# Mutating a minibinder against a bacterial ADP-ribosylglycohydrolase

The starting design was a 92-residue minibinder that laid a strand along the edge of a strand in its target, a bacterial ADP-ribosylglycohydrolase, with two helices covering the adjoining surface.

Target sequence: MPDHHILQNSQFCPVCSEEIAFQARYPRYVCMDCASIATDINGRKLLFYNVDASGGFLAFYADTNEIYDSHQCFINGLECRADEAKFGGIVIQVN

Starting binder: QRLLERIAREGSRLVYEASEDEARRLGRRRLRRAGRDPSNASADELYVAAAAEIARRVSRELEGRIEPVRGQARLLPDGRVSYAIDYRLAPQ

A model of the two together, with the target as the first chain:
């Protein structure tokens, strides 16, 4: 099946193996469902926001609205990083 | 009603456009809610924080039936700010 990879328009979420859109820049990006359960190291749910163009980035604890001063998050025990995507928005990748 | 059905099936991205003044007001409110003094916040911080406040208000308007996942602000050439925020149906 290696020939199929050079013609593919998809890839797989590294957490749950769901088929997702191909993004060559983000080979380990997670799907929307997995992004929705990202937490800090203690299991507290996080939400990530950015400003395109200027590079602003903030993360918040979903339950307390406190600021989370890090890009690091965890999904099903896998360490991940939340960043701005080149084409806008937030991308989360498994490290 | 139809928004909730779409979100339940596929997830949804909702767009909200704000004036610069509205975005700054929402951002300051969000930073205060987070325990931060907004008086020295940069414009970028205010615009990002406003996305979080918009997401919170949308979720509250729908009585918590949807939850935000992530969001982005895009500065428009005319000074307005466009907010695109992803939501999922909240677990019950």
């Amino acid at each position: 099946m290696p020939d199929h990879h050079i013609l593919q328009n998809s890839q797989f979420c590294p957490v749950c193996s769901e088929e997702i859109a191909f993004q060559a820049r983000y080979p380990r990006y997670v799907c929307m469902d997995c992004a929705s359960i990202a937490t800090d190291i203690n299991g507290r749910k996080l939400l990530f926001y950015n400003v395109d163009a200027s590079g602003g980035f903030l993360a918040f604890y979903a339950d307390t609205n406190e600021i989370y001063d890090s890009h690091q998050c965890f999904i099903n025990g896998l360490e991940c990083r939340a960043d701005e995507a080149k084409f806008g928005g937030i991308v989360i990748q498994v490290n | 009603q139809r928004l909730l059905e779409r979100i339940a099936r596929e997830g949804s991205r909702l767009v909200y456009e704000a004036s610069e003044d509205e975005a700054r007001r929402l951002g300051r409110r969000r930073l205060r809610r987070a325990g931060r003094d907004p008086s020295n916040a940069s414009a970028d911080e205010l615009y990002v924080a406003a996305a979080a406040e918009i997401a919170r208000r949308v979720s509250r308007e729908l009585e918590g039936r949807i939850e935000p996942v992530r969001g982005q602000a895009r500065l428009l050439p005319d000074g307005r700010v466009s907010y695109a925020i992803d939501y999922r149906l909240a677990p019950q």

All structures and binding outcomes here were computed, not measured.

In binder strand 3, G71 and A73 made backbone hydrogen bonds with target F48, N50 and D52. Helix 3 covered target Y49, helix 2 reached F60, N65 and I67, and strand 4 met M32 and D33.

## A34Y/R36F

A34Y/R36F was predicted to weaken binding greatly relative to the starting design. Binder A34 in helix 2 and R36 in the following loop had both rested against target I67, but the variant could not be placed reliably. Two rings may have crowded that corner, though neither was tested alone.

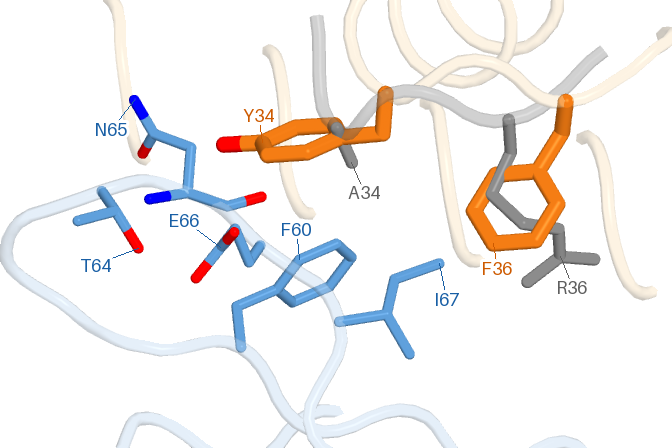
A34Y/R36F overlaid on the earlier pose near target F60, N65 and I67, with old side chains gray, new ones orange and target residues blue. Only one of the repeated predictions is pictured each time, with dashes for its possible hydrogen bonds; the description keeps to bonds found in a majority of the models.

## D21R

D21R presumably made the binder inferior to the incumbent, still the starting design. Neither side chain at this helix 2 position kept steady contact with the target. Binder R74 settled closer against target D52, but the contacts do not explain the loss.

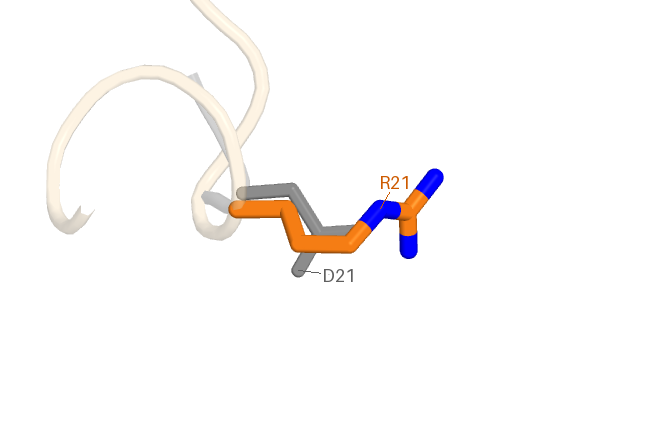
D21R, with no target residue near enough to draw.

## S12N/D44N

S12N/D44N bound more strongly in the prediction and became the incumbent. In helix 3, binder D44 had hydrogen-bonded to target S54; N44 kept that bond, added one to the G55 backbone and touched V51. An amide can donate hydrogen bonds as well as accept them, which may suit this loop. Binder loop residue N12 also reached target M32, and R33 met N65, so the credit could not be divided from this design.

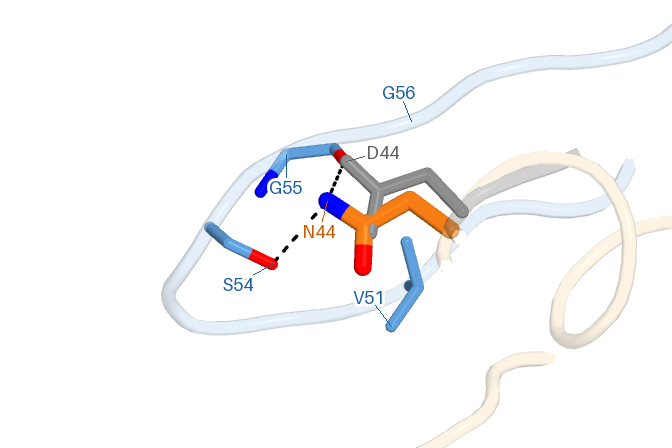
D44N beside target V51, S54, G55 and G56.

## R30M

With R30M, binding was expected to increase, and the mutation was carried forward. In helix 2, methionine kept the arginine's contacts with target F60 and N65 but gave up the hydrogen bond to N65. Binder R74 also lost its salt bridge to target D52. A flexible, uncharged chain probably suited the F60 ring better.

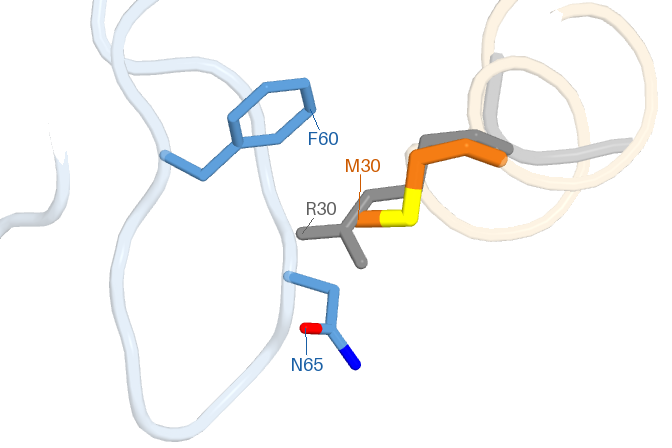
R30M beside target F60 and N65.

## P68Q

P68Q presumably left the binder weaker than the incumbent. The proline in strand 3 had leaned on target L47, whereas glutamine only grazed K45, L47 and Y49. The ring likely offered both a nonpolar surface and a restrained backbone.

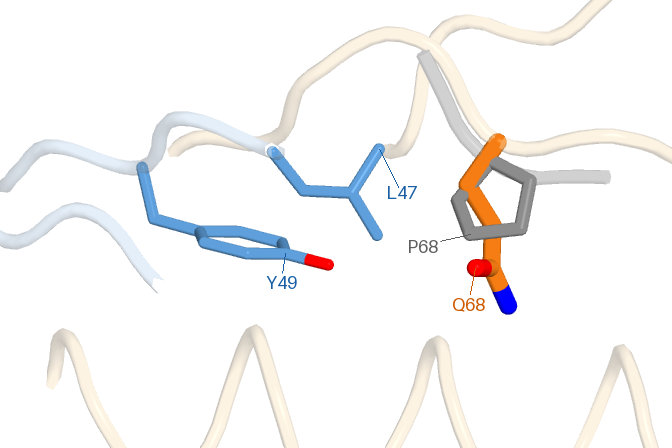
P68Q beside target L47 and Y49.

## Q72S

The Q72S design was modelled as binding more strongly and became the incumbent. In strand 3, glutamine had touched target G89 and hydrogen-bonded to its backbone; serine merely brushed N50, D52 and G89. Lost contacts do not explain a gain, though a shorter side chain may have let the paired strands settle more easily.

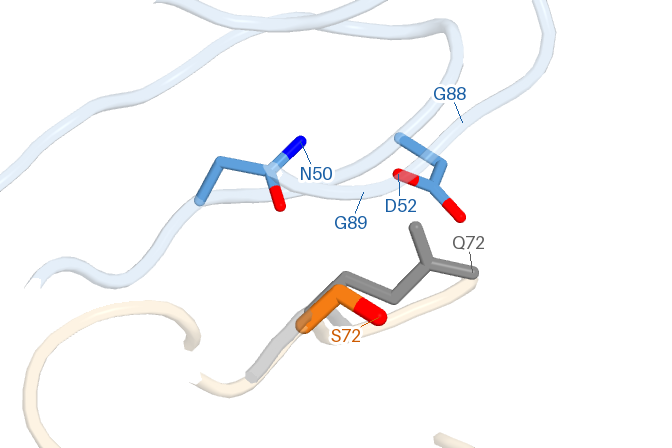
Q72S among target N50, D52, G88 and G89.

## L75N

L75N was expected to reduce binding sharply. This strand 3 leucine had only skimmed target S54, and asparagine only skimmed D52. Elsewhere, binder N44 lost a hydrogen bond to S54, and V48 and R33 left target F57 and N65, although R88 gained a bond to S36. Leucine may have mattered by supporting the neighboring interface.

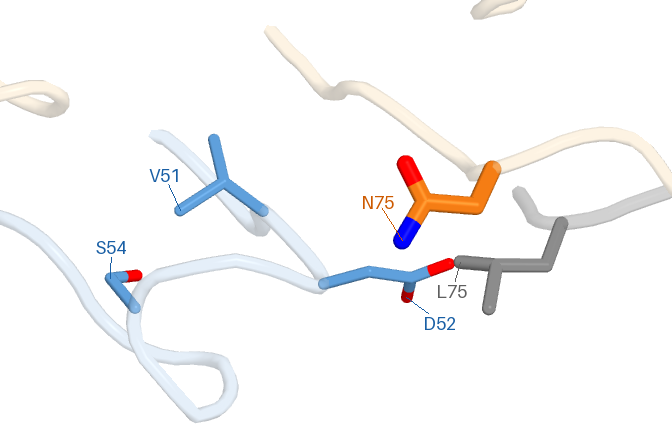
L75N near target V51, D52 and S54.

## M30F

M30F presumably made the binder far inferior to the incumbent. Phenylalanine touched target F60 and N65 as methionine had, but binder R33, V48 and R88 lost contacts with N65, F57 and M32. Restoring the salt bridge from binder R74 to D52 did not compensate. With arginine also trailing methionine, this site seemed to want flexibility as well as nonpolar character.

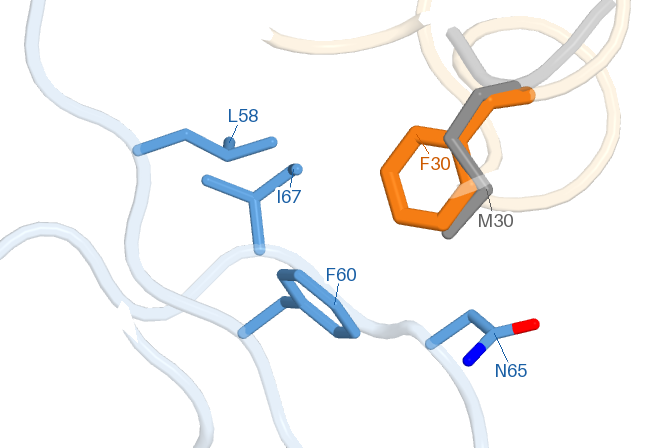
M30F beside target L58, F60, N65 and I67.

## A51Q

A51Q bound much more weakly in the prediction. In helix 3, glutamine retained alanine's contact with target Y49 and added a hydrogen bond to the N50 backbone, while binder S72 gained bonds to N50 and D52. These gains do not account for the result; perhaps the larger polar group was costly to bury.

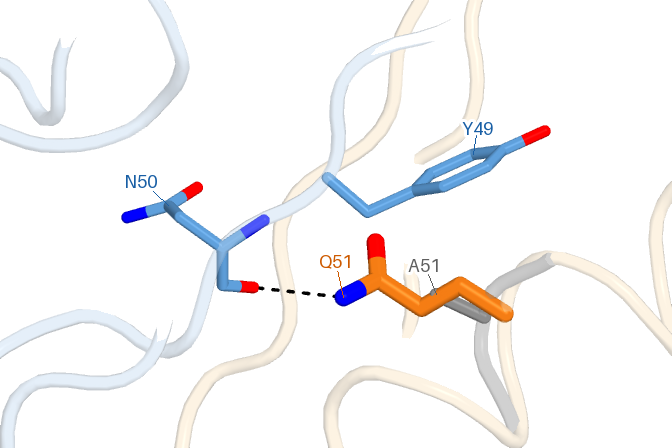
A51Q against target Y49 and N50.

## N44Y/A55Y

With N44Y/A55Y, binding was expected to fall steeply. In helix 3, binder N44 had hydrogen-bonded to target S54 and G55, and A55 had sat against Y49. The variant yielded no dependable arrangement with the target. Either tyrosine could have been too bulky.

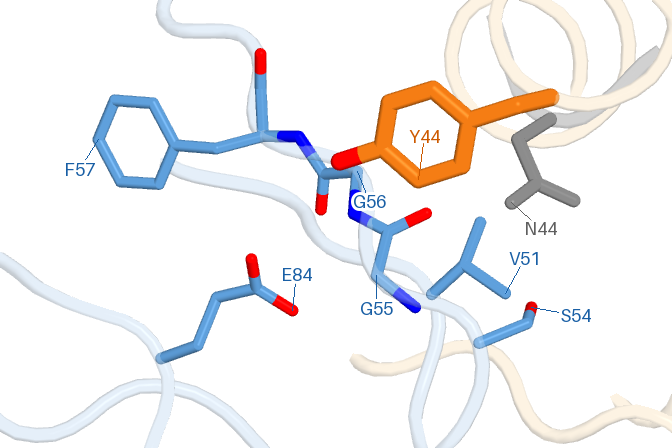
N44Y overlaid on the earlier pose near target V51, S54, G55 and F57.

## A52L

A52L presumably made for a far poorer binder. The helix 3 leucine kept alanine's contacts with target Y49 and F60 and reached N65. However, binder M30, R33 and A34 lost their hold on F60, N65 and I67, suggesting that the added bulk pushed helix 2 away.

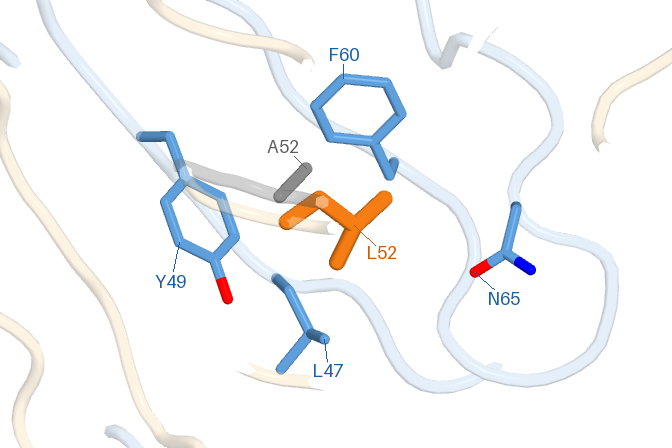
A52L among target L47, Y49, F60 and N65.

## L31R/A49E

L31R/A49E was modelled as binding far more weakly. Binder L31 in helix 2 had lightly touched target L58 and I67, and A49 in helix 3 had grazed L58 and F60. R31 made no lasting contact, E49 lay against L58, and binder R33, A34 and N44 lost contacts. Charges probably suited this nonpolar patch poorly, though the two mutations were not separated.

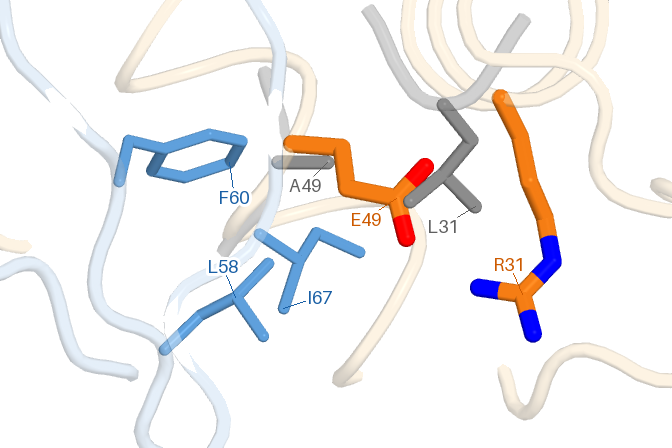
L31R/A49E near target L58, F60 and I67.

## R70I

R70I was expected to lower binding. In strand 3, isoleucine retained arginine's contact with target I90 and added M32, while binder P68 rested on L47. The extra nonpolar contact brought no predicted benefit, and the contacts leave the decline unexplained.

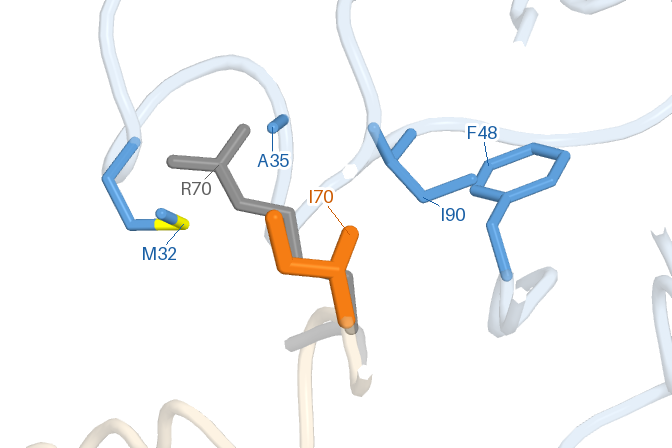
R70I among target M32, A35, F48 and I90.

## R70N/G71A

R70N/G71A presumably left the binder far below the incumbent. Binder N70 still touched target I90, and A71 kept the backbone bonds to F48 and N50 while adding contact with Y49. Binder V48 lost target F57. The new methyl may have crowded the strand pairing, but losing arginine could also have contributed.

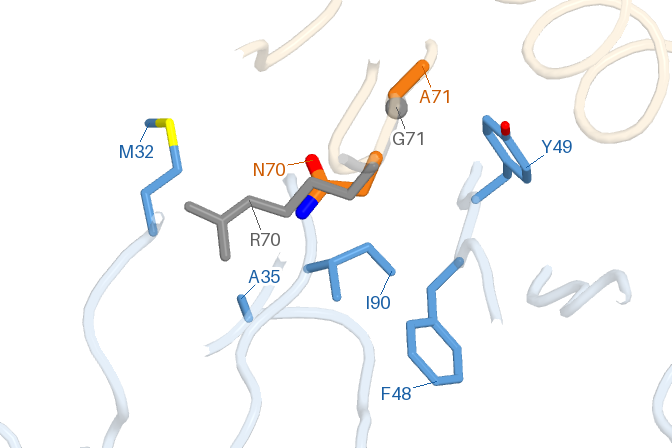
R70N/G71A near target M32, F48, Y49 and I90.

## N12S

The reversion N12S was predicted to bind about as strongly as the incumbent, which was retained. The loop asparagine had by now only brushed target M32, and serine made no steady contact. This suggested that D44N had supplied most of the earlier pair's gain.

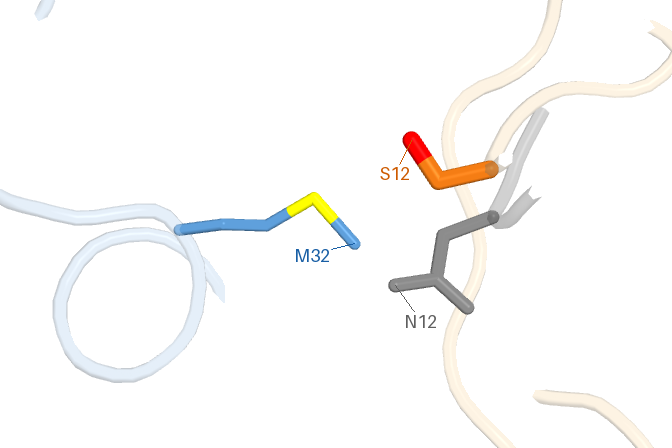
N12S near target M32.

## L75Y

With L75Y, binding was expected to decrease. Tyrosine traded leucine's glancing contact with target S54 for contact with V51. Binder S72 and R88 gained contacts with N50 and S36, but N44, V48 and R88 lost those with G55, F57 and M32. Like asparagine, though less severely, tyrosine seemed to unsettle its neighbors.

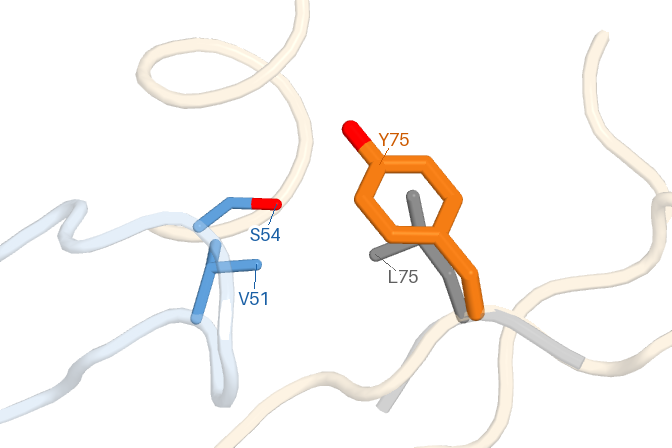
L75Y beside target V51 and S54.

## The final design

The best design carried S12N/R30M/D44N/Q72S. It was predicted to bind far better than the start, with a confidently modelled interface.

Final binder: QRLLERIAREGNRLVYEASEDEARRLGRRMLRRAGRDPSNASANELYVAAAAEIARRVSRELEGRIEPVRGSARLLPDGRVSYAIDYRLAPQ

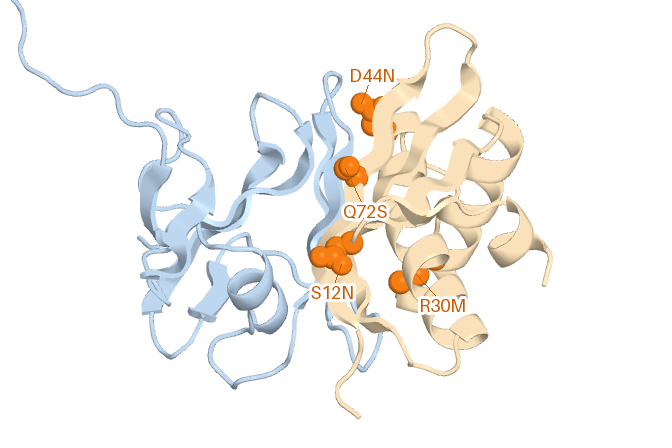
The final complex, with the target pale blue, the binder pale orange and mutated side chains as orange spheres.

## What this target wants

The predictions favored a close fit built on backbone pairing of binder G71 and A73 with target F48, N50 and D52. Beside it, binder V48 and the small A51, A52 and A55 covered target Y49. They also favored flexible methionine at binder position 30 against F60, an amide at 44 for the S54–G55 loop, and a short serine at 72.

Binder P68, R70 and L75 were best left alone, while position 12 tolerated serine or asparagine. Binder A34 and R36 against target I67, V69 against the M32 helix, and salt bridges from E67 to K45 and R88 to D33 completed the modelled interface.

The predictions argued against enlarging binder positions 51 and 52 or putting a ring at 30. Paired mutations also cast doubt on bulk at 34, 36, 44, 55 and 71, and on charge near target L58. An added contact often came with lower predicted binding, especially when neighboring contacts were lost.